# Mutations in a nanobody modeled against a TetR-family regulator

The target was a TetR-family transcriptional regulator from Paenibacillus aquistagni.

Target sequence: MPIVSEEYKEKKKRALLQAARRVFIRKGYSLATMQDIIEEAKVSRGALYAYFTSIEHVYVELLRAEDQQDLQFFEQTKTNSSWEQLLQWIDEQRMKLSSREGTLVRANSEFFLAVQDTAGSASSSYILQRYERIIAVLTAFIEAGRSTGEFYPILPTDTIAHSFLSFMDGILLNSSQHGANTIKAQEQVEALIAAMKALLCPVTA

Starting nanobody, numbered sequentially: EVQLVESGGGLVQAGGSLRLSCVASGIPFSKILLAWYRQPPGNERDWVATILGGRGAYADSVKGRFTVSRDNAKNTLYLQMNSLEPEDTATYYCWDIWNDIWGQGTLVTVSS

The two are predicted to dock like this:
Amino acid sequence: MPIVSEEYKEKKKRALLQAARRVFIRKGYSLATMQDIIEEAKVSRGALYAYFTSIEHVYVELLRAEDQQDLQFFEQTKTNSSWEQLLQWIDEQRMKLSSREGTLVRANSEFFLAVQDTAGSASSSYILQRYERIIAVLTAFIEAGRSTGEFYPILPTDTIAHSFLSFMDGILLNSSQHGANTIKAQEQVEALIAAMKALLCPVTA
Amino acid sequence: EVQLVESGGGLVQAGGSLRLSCVASGIPFSKILLAWYRQPPGNERDWVATILGGRGAYADSVKGRFTVSRDNAKNTLYLQMNSLEPEDTATYYCWDIWNDIWGQGTLVTVSS
């Protein structure tokens, strides 16, 4: 077997995950198969199984990659206020609601229900603690704004973080199930912004 | 493979200071988000501080006394702990939130 660089392996893995993303958006999690990914990526069965052992393994790695993009957004050093950074992140999610490609929201819902139904299965530790990690990031973001005098939260910051995630996830899920126009998704995003403004009491210049 | 190693713990009298370090290896420092947690004896781990986007976030119990910082060239997260109190006695852990990796911890004991 020829020796390949870690850089080459990582590039191939990313390409397979992008093909998998398209499959999961199109078919959801429950109906997606390794064969679907083979066909979408135009690779051999052996090429896919060199990187992934199962459809669950593929999905876990895809979520890890997607979560890293969200983390990198909040890691950026900005000249804007924390409030403006939050608004920008919300606006990026709003743009996803109008995306022709679609989102992973439906596949996520199917996946996490399946994990819940197989309690005690050997799921990745990443998945088992994912919710808590997302909350930890959001809470740290709000506390950083509080520490700089930009936010004056009216509830505990972790409560606000939970509420924000629930509201945003609800908009995304309902949009996926019923259509963005039907659920007034754009108006609900505006309601989310208003709710966060009321909860965080941001000091704007 | 990401590894986190904490150091700088020890015994200190109340009112004293310590500086903890968390050295990360096995991944570029730009691809990890590090936080400090602590576990008092017989208790659960509590969040202490996180640095996010160059800004420190702190638990109420340590605000004004602890400062979190990072040195990207050394792949190191720091926790400067001043005006230590006996209630600060705990094992202090570094957590890579992104990869869900914990360090082994460093014990801080604050005597009255």

All structures and effects on binding were computed, and none has been checked by experiment.

## Candidate 1

G53->Y/G56->A/D100->N was predicted to be deleterious. In the starting design, the two CDR2 glycines only grazed the target, near F74, E75 and T77 and near A144 and S147, respectively. CDR3 residue D100 lay loosely beside target Q129 and R133. The variant could not be placed reliably, leaving the cause unclear.

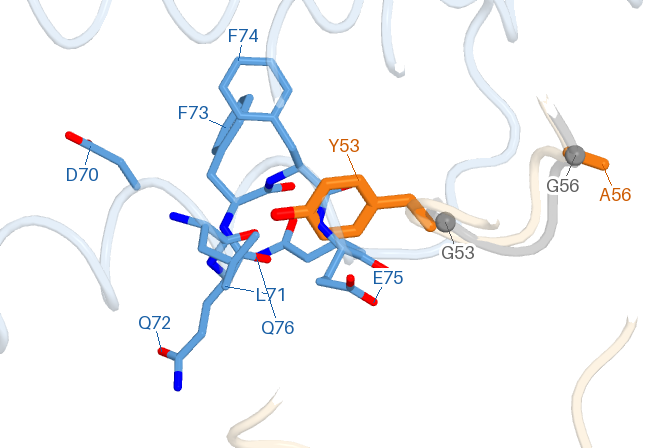
G53->Y/G56->A overlaid on the earlier pose near target F74, E75 and Q76, with old side chains gray, new ones orange and target residues blue. In every panel, a dashed line is a polar contact in that particular model; the text follows the consensus of the predictions, so the two can differ.

## Candidate 2

The calculation disfavored R55->Y/W98->T. Binder R55 in CDR2 had hydrogen-bonded to target S82 and Q85, while W98 in CDR3 had rested against D67, Q68 and L71. No dependable pose emerged. Losing arginine's reach or much of the nonpolar surface at position 98 may have contributed.

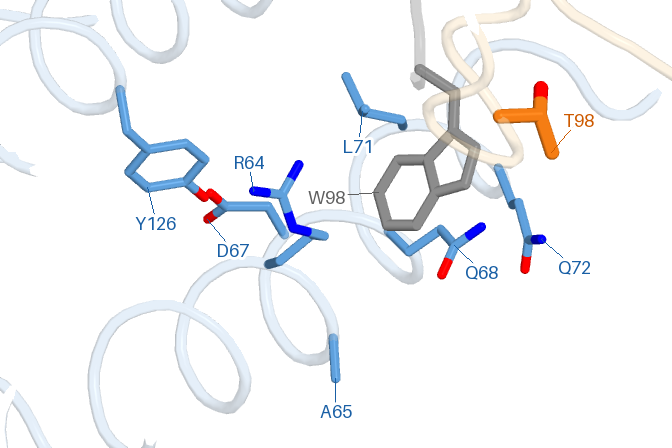
W98->T beside target D67, Q68 and L71.

## Candidate 3

Predicted affinity was lower with G53->K/I97->W. Lysine replaced the glycine near target E75, and tryptophan replaced a CDR3 isoleucine lying against target R133. Either larger side chain might have crowded the interface, but the binding geometry was too uncertain to tell.

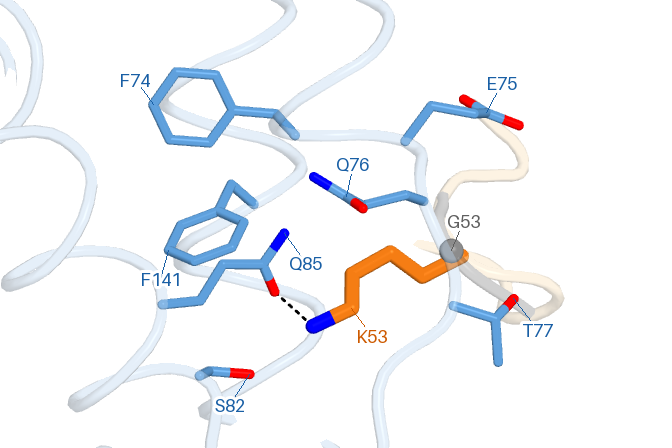
G53->K near target F74, E75 and T77.

## Candidate 4

The L52->I/G53->N variant was expected to be a stronger binder and became the incumbent. In CDR2, I52 kept leucine's contacts with target F74 and F141 and exchanged E75 for A140. N53, unlike the glycine, engaged the target closely: its backbone hydrogen-bonded to E75, while its side chain bonded to the backbone of Q76 and T77 and packed against T77. A short, neutral amide plausibly suited this exposed backbone, although the mutations were not tested separately.

Nearby, binder G56 gained a backbone hydrogen bond to target S147, and binder R55 gained contact with T148 but lost its bond to Q85.

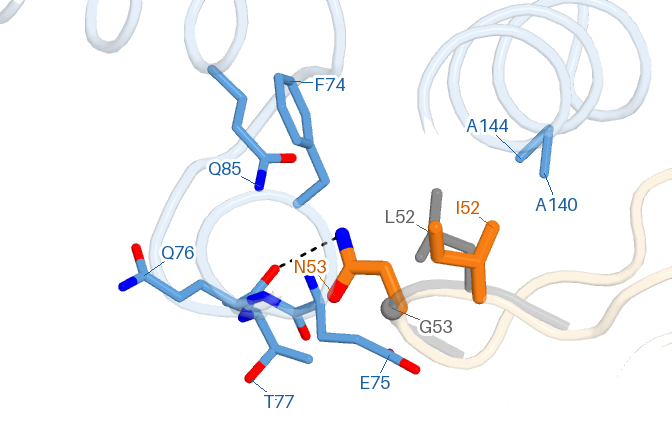
L52->I/G53->N with target F74, E75, Q76, T77 and A140.

## Candidate 5

T50->E/A57->K was strongly disfavored by the calculation and yielded no credible complex. Both original CDR2 residues had touched target A140, with binder A57 also meeting E143 and A144. This alanine-rich helical surface probably offered little room for long, charged side chains.

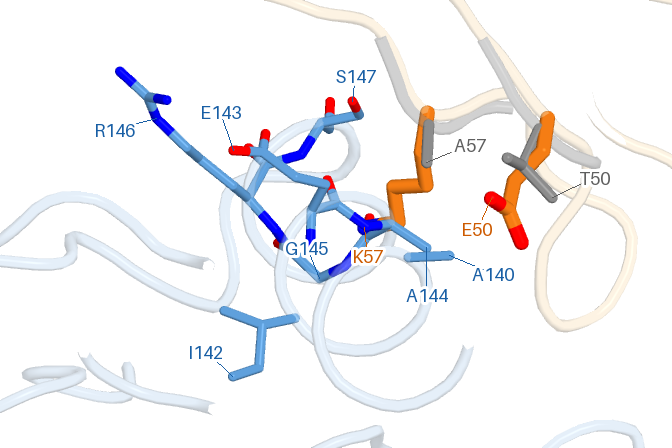
T50->E/A57->K superimposed on the earlier pose, beside target A140, E143 and A144.

## Candidate 6

Predicted affinity fell sharply with T50->N/G56->P/I97->L, and the pose was unresolved. Proline lacks an amide hydrogen and restricts the backbone, so it may have disrupted the bond between binder G56 and target S147. The other mutations reshaped side chains that had packed against target A140 (position 50) and R133 and A136 (position 97).

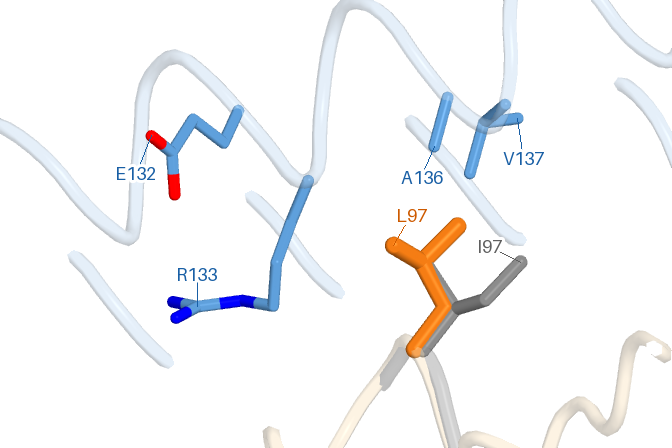
I97->L overlaid on the earlier pose, near target R133 and A136.

## Candidate 7

The T50->F/I97->W variant was expected to be a much weaker binder than the incumbent. Aromatic rings replaced two compact, beta-branched residues facing target A140, R133 and A136. With no trustworthy pose, crowding against this helix remained only a possible explanation.

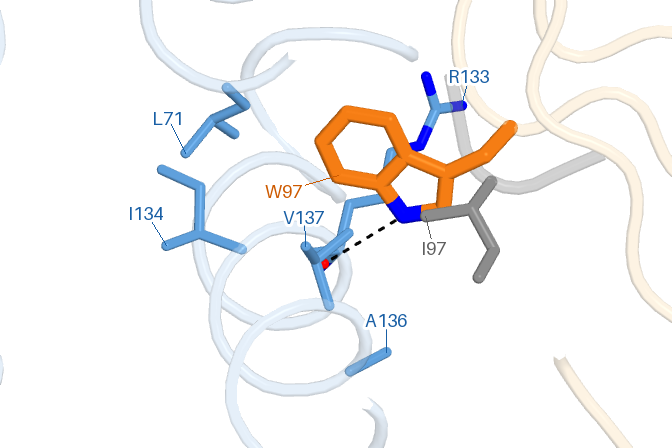
I97->W near target R133, A136 and V137.

## Candidate 8

K31->S/L33->Y/A57->G was predicted to be highly deleterious. In CDR1, K31 had only brushed target Q68, and L33 had lightly touched E75 and V137. Glycine at binder position 57 removed the methyl group facing target A140, E143 and A144. That loss or the added bulk at position 33 could have mattered, but the variant's placement was uncertain.

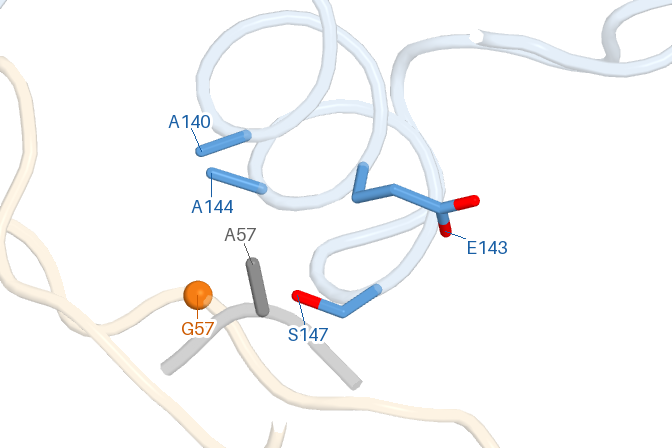
A57->G opposite target A140, E143 and A144.

## Candidate 9

The calculation strongly disfavored I97->L/D100->E and found no convincing pose. In the incumbent, both binder residues contacted target R133, D100 through a salt bridge. The mutations preserved hydrophobicity and charge while altering branching and length, suggesting that shape mattered here.

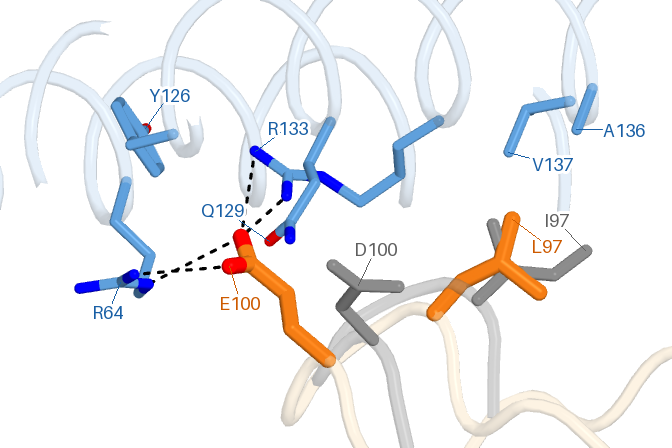
I97->L/D100->E near target Q129, R133 and A136.

## Candidate 10

With N53->D/D100->A, predicted affinity was much lower, and no reliable orientation was obtained. Aspartate at binder position 53 removed the amide hydrogen-bond donor near the backbone of target Q76 and T77 and put a negative charge beside E75. Alanine at position 100 could not form the salt bridge to target R133. Their separate effects were unknown.

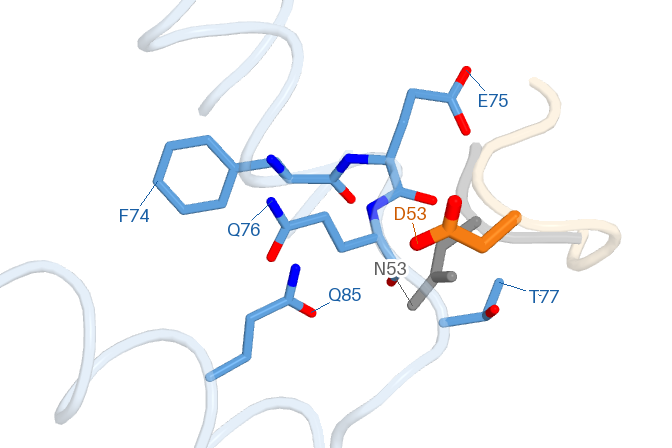
N53->D superimposed on the earlier pose, beside target E75, Q76 and T77.

## Candidate 11

W98->I/D100->N was predicted to be highly beneficial, and both mutations entered the incumbent. Binder W98 had lain against target L71, Q72 and E75. The smaller I98 packed against Q68, L71 and Q72, and its backbone hydrogen-bonded to R133. Binder N100 gave up the salt bridge to R133 but still packed against it and gained a hydrogen bond to Q129.

Elsewhere, binder L33 and I97 gained packing against target V137, and the backbone of K31 bonded to Q72. A like-charge approach between binder D60 and target E143 disappeared. Together, these changes suggested that the nanobody had settled more closely. D100->N had also appeared in disfavored candidate 1, so it did not guarantee a gain.

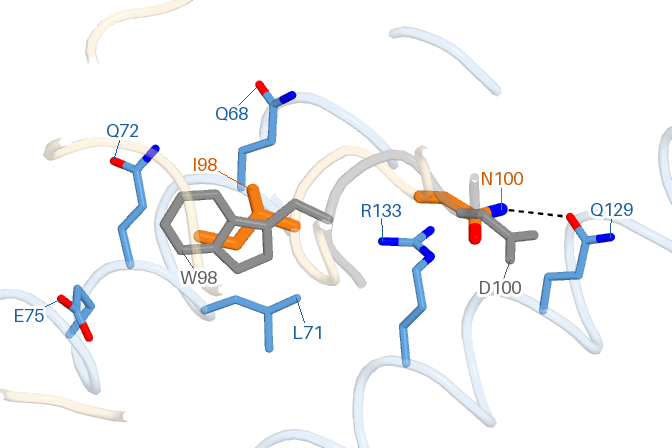
W98->I/D100->N with target Q68, L71, Q72, Q129 and R133.

## Candidate 12

I52->W/I98->M was expected to give a far weaker binder, with no well-defined pose. Binder I52 had nestled against target F74 and F141, where tryptophan may have been too large. Methionine at position 98 remained nonpolar but lacked the compact shape that had fitted target Q68, L71 and Q72.

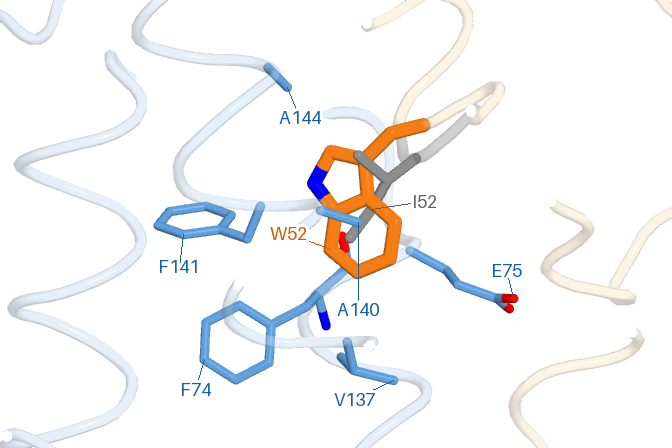
I52->W near target F74, A140 and F141.

## Candidate 13

The calculation favored I32->M/I51->H/Y58->L, and all three mutations were carried forward. Before and after, binder positions 32 (CDR1) and 51 (CDR2) made only marginal contact with target E75, as did position 58 (CDR2) with E143 and S147. Their own contacts therefore did not explain the gain.

The effect may have been indirect. Binder L33 gained packing against target E75 and I52 against A140, while R55 shifted its packing from T148 to A144.

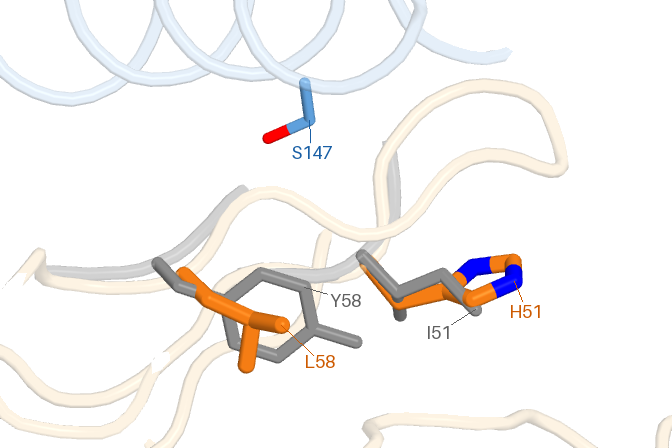
I51->H/Y58->L, shown with target S147.

## Candidate 14

L58->I/I98->E was predicted to be strongly deleterious. Binder position 58 had been peripheral, whereas glutamate at position 98 introduced a charge where isoleucine had covered target L71 between Q68 and Q72. Burying that charge would probably have been costly, although the complex could not be modeled with confidence.

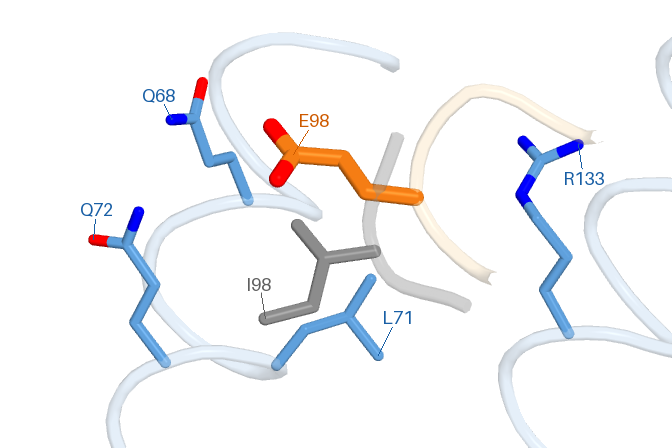
I98->E near target Q68, L71, Q72 and R133.

## Candidate 15

Predicted affinity was far lower for R55->H/N100->W, and the incumbent was retained. Binder R55 had made a hydrogen bond to target S82, a salt bridge to E150 and contact with A144. The shorter H55 only packed against T148. Binder W100 lay against target Q129, E132 and R133 but lost the hydrogen bond to Q129.

Binder W95 and I97 also lost packing against target R133, and N53 against E75. The new aromatic contacts apparently did not offset these losses.

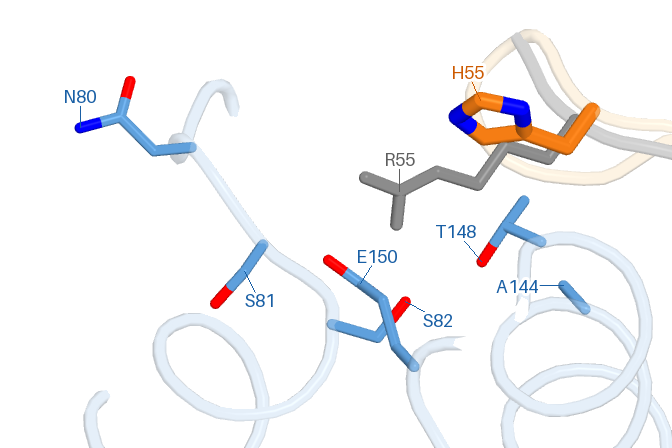
R55->H near target S82, T148 and E150.

## Final design and target preferences

Candidate 13 was the best design overall and was expected to be a much stronger binder than the starting nanobody. It carried I32->M/I51->H/L52->I/G53->N/Y58->L/W98->I/D100->N.

Final sequence: EVQLVESGGGLVQAGGSLRLSCVASGIPFSKMLLAWYRQPPGNERDWVATHINGRGALADSVKGRFTVSRDNAKNTLYLQMNSLEPEDTATYYCWDIINNIWGQGTLVTVSS

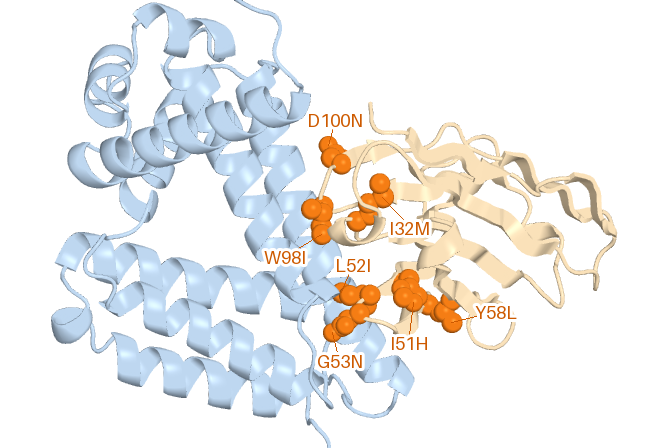
The final complex, with the target pale blue, the binder pale orange and side chains differing from the start as orange spheres.

The predictions favored compact side chains against the target's helices: binder I52 at F74, A140 and F141, I97 at R133, A136 and V137, and I98 at Q68, L71 and Q72. Small residues, binder T50 and A57, were retained opposite target A140.

Around this core, the preferred design used neutral amides, with binder N53 bonding to target E75, T77 and Q85, and N100 to Q129. Binder R55 supplied a long, positive side chain reaching target S82 and E150. Framework residues D60, K63 and R70 formed salt bridges with target R146, E143 and E75, respectively, but were never varied.

Because every candidate combined mutations, the changes to avoid were inferred from groups. The predictions disfavored combinations placing aromatics at binder positions 50, 52, 53, 55, 97 or 100, charges at 50, 53, 57 or 98, proline at 56 or leucine at 97. Overall, they favored close-fitting aliphatic contacts bordered by well-placed hydrogen bonds over added bulk.